Minibinder design against chloramphenicol acetyltransferase

The target is chloramphenicol acetyltransferase from Eubacteriales: MAFTPIDEQTWERREYLEVFRQTAIYLTAEVDITPLYRHTKARGEKLYPALVWCVAAVLNRHAHFRYGRDEAGRIGIWDELHPYYTVPRRDAPDLFAMKVTRFTPDYDAFLSRFREDYARAETCGRLLCDETLPPNVCGISAMPGLAFSAFSFGGDPKPDFTPFVLLGKVHPAGDRTVLPVGGEFAHAVNDGGHISGFFKELEETAAKLFPD

The starting minibinder is: SIRPVVFRQPYNPSNAEAIDRRIERLRERGYRVEAERQGGSLWLRVYMTPDSSLDELLSLAPAPR

Backbone model:
């Protein structure tokens, strides 16, 4: 994986880091996933890998979602992010495991990886299924039982630059099918255009994943 | 329906004036802002209207320091 350090002396967001170093922004929006939902339902296919891929795809399109720190603590931009997502445990259905799947723009190849990784995570018997976690991940979690209208974390202020995404319960809205999507963004590196663009692009990406 | 945008940041003597000025600027622009101190942080719930701009809301930065 490649990491491009920035020069903090000349970095365009240096002043934003000084002001917003630990500022988190939480925004929840309903995303129209009607074409995606209809396609997967009609074919008996799983929605979750497609949603995980769509989130990762949007984040991977833009450098402003790929800021991070390397092992030396240098601020920089990862060339890519891999989704790091939740999987219900088969041995303990009330618990979950975390699993990384390497991102690829080719959804069929991603789905093949996802299926294998998901199956391993279901049975790994613990929270952290990966022996080593790459530093360039984006966190994705799901609450498939709740059509939430807002979320936030009660722990420490946001320590990293990478967005965190929460997927809610799919539900009807008239003739559309919508998904509540929550985002946690670091204000040091993300502003209104980035955040509104994330939700807009997520909807567009989902609509185009399975044309026709 | 109108959903709040939530800001969470540390709140202490070194940044309180800047954050308070941000709250004032938001209110002057017509945003409804609810502020609550909890766990060493300040939580701002900023309620948008259908005519509100997310870009505008997020561009209202506090003064440095």
């Amino acid at each position: 994986m490649a990491f491009t350090p920035i020069d903090e002396q000349t970095w365009e967001r240096r002043e934003y880091l000084e002001v917003f170093r630990q500022t988190a922004i939480y925004l929840t929006a309903e995303v129209d996933i009607t074409p995606l939902y209809r396609h997967t339902k009609a074919r008996g296919e799983k929605l979750y890998p497609a949603l995980v891929w769509c989130v990762a795809a949007v984040l991977n399109r833009h450098a402003h979602f790929r800021y991070g720190r390397d092992e030396a603590g240098r601020i920089g931009i990862w060339d890519e992010l891999h989704p790091y997502y939740t999987v219900p445990r088969r041995d303990a259905p009330d618990l979950f495991a975390m699993k990384v799947t390497r991102f690829t723009p080719d959804y069929d190849a991603f789905l093949s990886r996802f299926r294998e990784d998901y199956a391993r995570a279901e049975t790994c018997g613990r929270l952290l299924c990966d022996e080593t976690l790459p530093p360039n991940v984006c966190g994705i979690s799901a609450m498939p039982g709740l059509a939430f209208s807002a979320f936030s974390f009660g722990g420490d202020p946001k320590p990293d630059f990478t967005p965190f995404v929460l997927l809610g319960k799919v539900h009807p809205a008239g003739d559309r099918t919508v998904l509540p999507v929550g985002g946690e963004f670091a204000h040091a590196v993300n502003d209104g255009g980035h955040i509104s663009g994330f939700f807009k692009e997520l909807e567009e990406t989902a609509a185009k994943l399975f044309p026709d | 329906s109108i959903r709040p945008v939530v800001f969470r940041q540390p709140y202490n003597p070194s940044n309180a004036e800047a954050i308070d000025r941000r709250i004032e600027r938001l209110r002057e622009r017509g945003y409804r802002v609810e502020a609550e101190r909890q766990g060493g942080s300040l939580w701002l719930r900023v309620y948008m209207t259908p005519d509100s701009s997310l870009d505008e809301l997020l561009s209202l930065a506090p003064a440095p320091r």

All structures and binding changes described here are computational predictions, not experimental observations.

The first step makes R8Y and P10Y in the binder's first strand. R8 pairs with the backbone of target A24 and hydrogen-bonds to the backbone of F153, G155 and D156, while binder P10 rests on target Q22 and P157. The variant is predicted to bind more loosely than its parent, the starting design. It cannot be placed reliably on the target, so no contacts explain the loss.

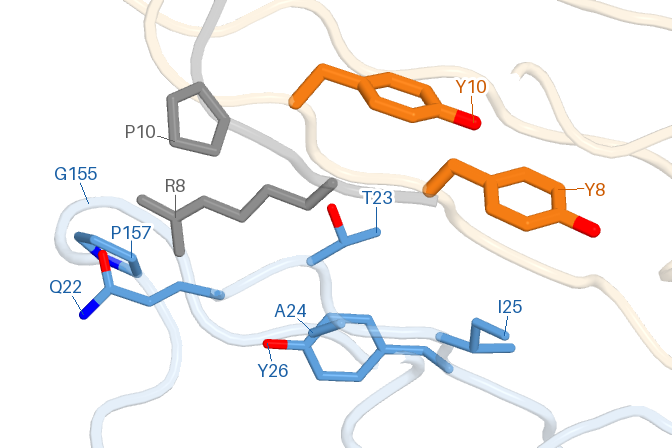
R8Y and P10Y near target Q22, A24, Y26, G155 and P157, with old side chains gray, new ones orange and target residues blue. These views use one predicted model apiece and draw its polar contacts as dashes; the text goes by what most predictions agree on, which may be fewer bonds.

The next step combines W43F in the third strand with L58F in the second helix. W43 touches target S152, and L58 lies against target I25, D191, G192 and I195. The pair merits a look because it improves predicted binding, and it becomes the parent. F43 adds target F153 and F58 trades target I195 for H187, while binder R22 loses target F20 and H187. Better aromatic packing is plausible, though neither mutation is isolated.

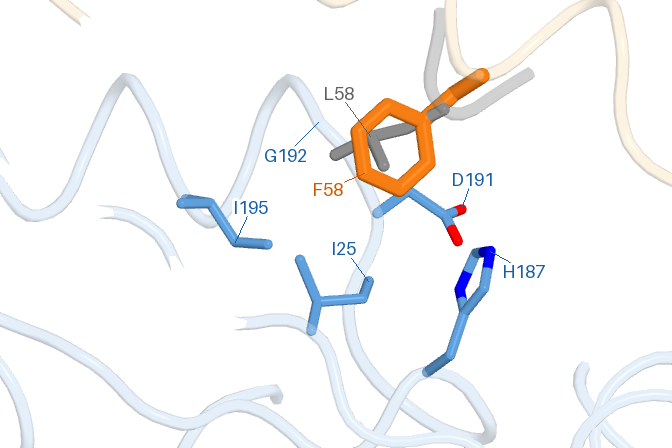
L58F beside target I25, H187, D191, G192 and I195.

S41F replaces a third-strand serine that grazes target G155. The variant is expected to bind about equally, so the parent stays. F41 reaches target P157, but binder F43 loses target F153, among other shifts that may cancel out.

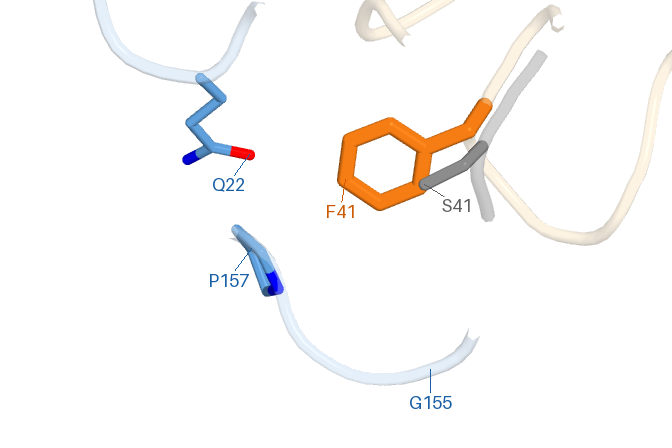
S41F with target Q22, G155 and P157.

P4S and V6I both alter the first strand. P4 only skims target Y26, L27, S149 and A150, while V6 lies against target Y26 and pairs with its backbone. Modelled binding rises, and both mutations carry forward. I6 keeps those contacts and adds target S152, while S4 remains in light contact. The larger branched side chain may fill space better, and removing proline may ease strand pairing.

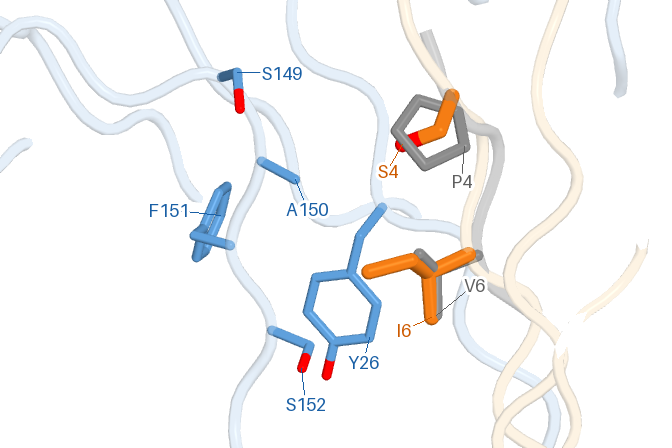
V6I and P4S near target Y26, S149, A150 and S152.

R3L changes a first-strand arginine that, in this parent, just brushes target T28 and S149. The prediction is a tighter binder, which becomes the parent. L3 pairs with the target T28 backbone and sits against T28, E30 and S149. Binder S1 and S4 gain backbone pairing with target E30 and T28, respectively, suggesting that leucine helps this end of the strand settle along the target's strand.

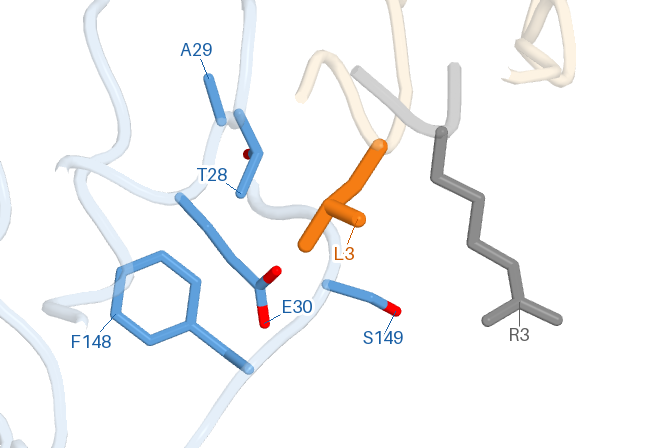
R3L among target T28, A29, E30, F148 and S149.

S4H and R8Q come next. S4 hydrogen-bonds to the backbone of target T28 and S149. R8 pairs with target A24, leans on Y26 and P157, and bonds to the backbone of F153, G154 and G155. The pair is notable because it greatly impairs predicted binding, and it is dropped. H4 keeps serine's bonds, whereas Q8 gains a bond to target Y26 but loses those to F153 and G154. A weaker hold on that loop is a likely contributor.

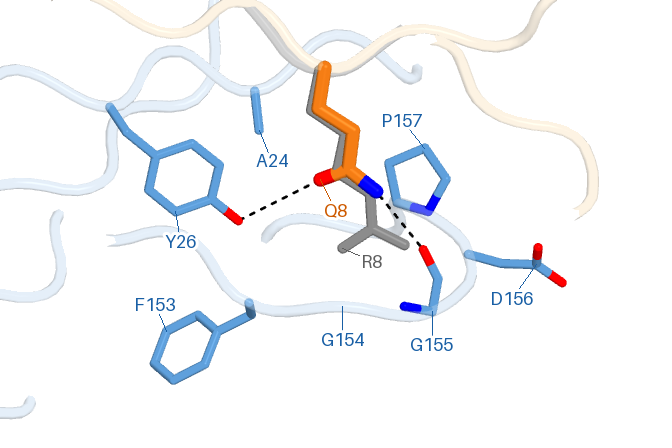
R8Q with target A24, Y26 and the F153 to P157 loop.

S4A and R8L replace the same residues, starting from the same contacts. This variant is computed to bind far worse and is set aside. Strand pairing survives, but A4 loses the bond to target S149, and L8 touches target Y26 and P157 without bonding to the loop. Nonpolar contact seems a poor substitute for these hydrogen bonds, though each mutation's share is unknown.

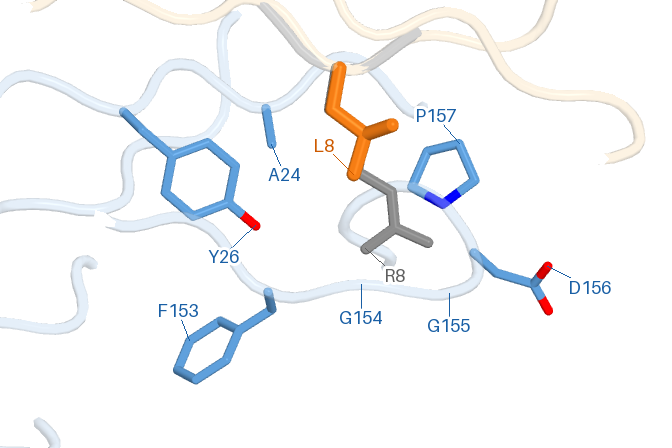
R8L with target A24, Y26 and the F153 to P157 loop.

Another step joins L3R with F58N. L3 contacts target T28, E30 and S149, and F58 covers target I25, H187, D191 and G192. Predicted binding drops sharply, and the parent stands. R3 forms a salt bridge with target E30, but N58 hardly reaches the surface. Losing the ring's packing probably matters, as may undoing the earlier leucine gain.

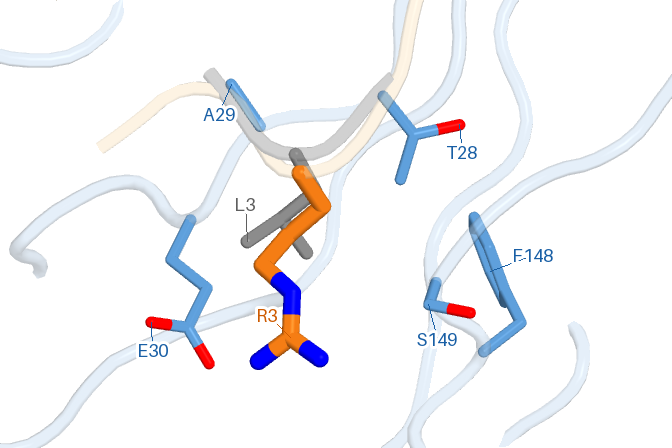
L3R among target T28, A29, E30, F148 and S149.

R45L changes a third-strand residue that lightly meets target S149 and A150, and A61T changes a loop residue with no persistent target contact. The result is modelled as tighter than the parent and replaces it. L45 only grazes target A150 and T61 makes no lasting contact, so the interface does not explain the gain.

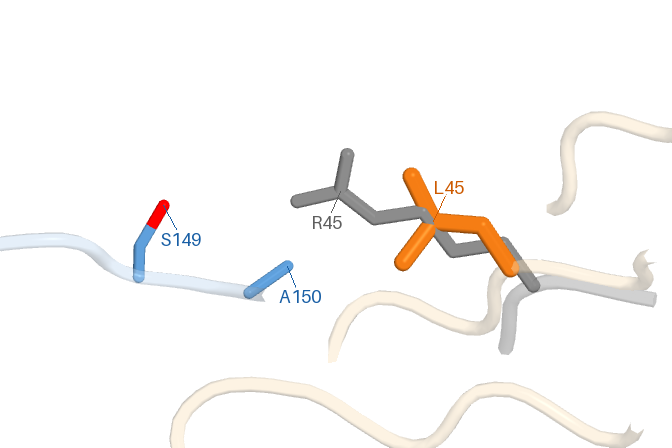
R45L near target S149 and A150.

D51E lengthens an acidic loop residue that has no stable contact with the target. It is of interest because it hardly moves predicted binding, and the parent is kept. E51 also stays unengaged, consistent with a conservative change outside the interface.

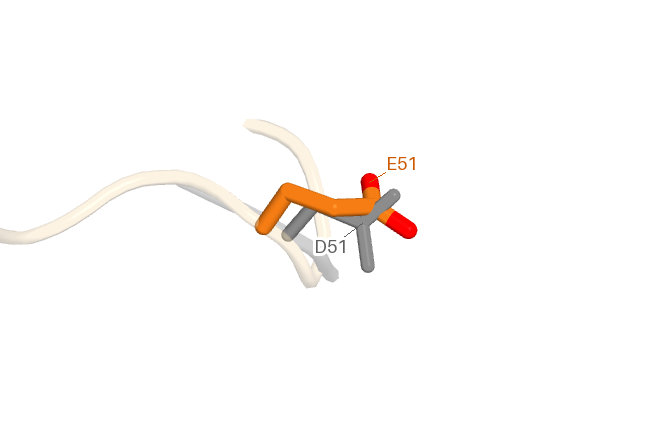
D51E, with no target residue close enough to draw.

R8Y is now made alone, where arginine meets target A24 and Y26 and bonds to the backbone of F153, G155 and D156. The variant is predicted to bind worse and is not kept. Y8 retains the bonds to target A24 and G155 but loses those to F153 and D156. Arginine's long reach and spread of hydrogen-bond donors apparently suit this loop better.

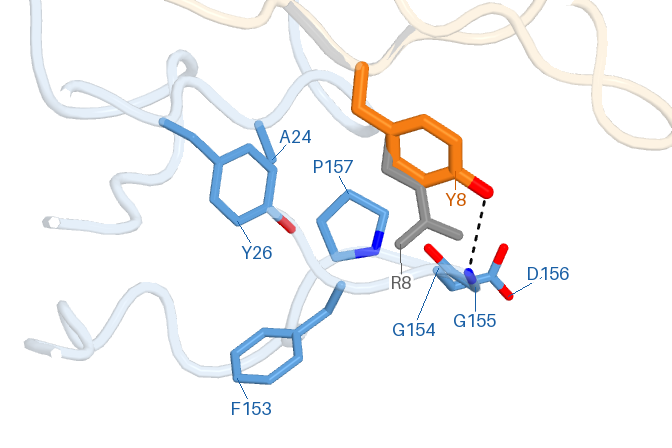
R8Y with target A24, Y26 and the F153 to P157 loop.

Q9H alters a first-strand residue resting on target T23, and R22F alters a first-helix residue that no longer engages the target. Computed binding drops, leaving the parent in place. H9 keeps its contact and adds a hydrogen bond to target T23, while F22 finds no consistent partner. These contacts do not account for the loss.

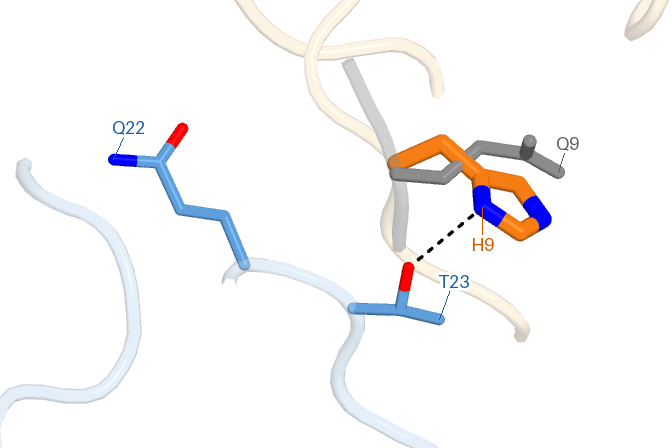
Q9H beside target Q22 and T23.

L3F and V5I enlarge first-strand side chains. L3 lies on target T28, E30 and S149, and V5 on target L27. The prediction is a looser binder, so neither is adopted. F3 adds target A29, and I5 shifts from target L27 to I25. The extra bulk may fit less comfortably at either position.

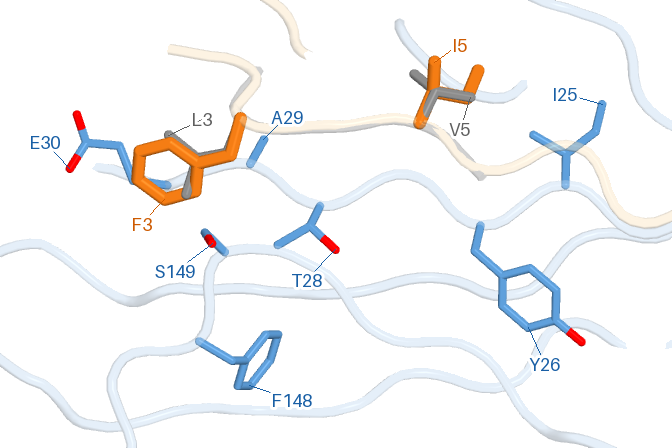
L3F and V5I along target I25, Y26, T28, A29, E30 and S149.

S4Y and I6L change the serine bonded to target T28 and S149 and the isoleucine against target Y26 and S152. The pair deserves attention because it severely impairs expected binding, and it is discarded. No dependable bound structure emerges, so crowding by tyrosine or loss of isoleucine's strand-favoring branching remains conjecture.

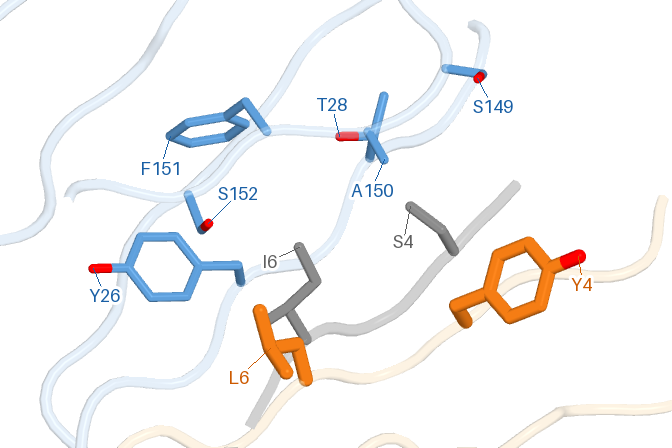
I6L and S4Y near target Y26, T28, S149 and S152.

F7H and F58H replace rings in the first strand and second helix. Both touch target I25, and F58 also meets target H187 and G192. The variant is predicted to bind far worse, and the parent stays. H7 moves to target T23 and H58 to target D191, while binder I6 and F43 lose target S152. Histidine is probably too polar for the patch around target I25.

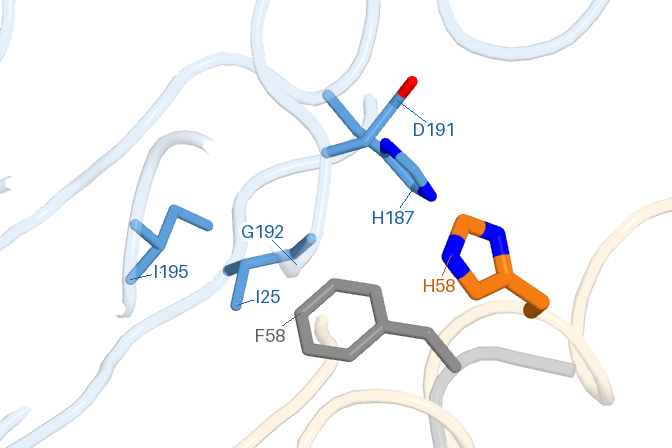
F58H beside target I25, H187, D191, G192 and I195.

The best design carries R3L, P4S, V6I, W43F, R45L, L58F and A61T, and is predicted to bind far better than the start, with a confidently modelled interface. Its sequence is: SILSVIFRQPYNPSNAEAIDRRIERLRERGYRVEAERQGGSLFLLVYMTPDSSLDELFSLTPAPR

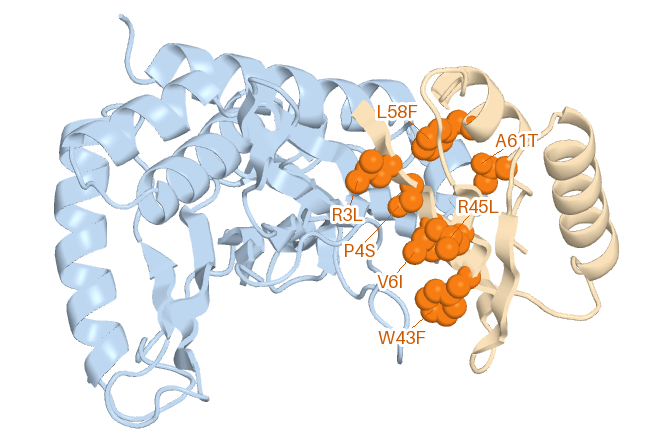
The whole final complex, with the target pale blue, the binder pale orange and side chains that differ from the start as orange spheres.

The predictions favor a binder strand that pairs with the backbone of target A24, Y26, T28 and E30. Along it, they prefer leucine over arginine at binder position 3, and arginine at position 8 to bond with the target loop from F153 to D156. Single mutations support both choices. Combined mutations point, less decisively, to a small polar S4, branched V5 and I6, F43 against target S152, and phenylalanines at 7 and 58 over target I25. Binder L54 contacts target L27 and S196 but is untested.

The predictions disfavor tyrosine at position 8, and variants carrying glutamine or leucine there, polar replacements at 7 or 58, or extra bulk at positions 3 to 5. An added salt bridge or hydrogen bond does not guarantee better predicted binding, so the safer course is to preserve the strand pairing, the arginine's hold on the loop and the hydrophobic patch together.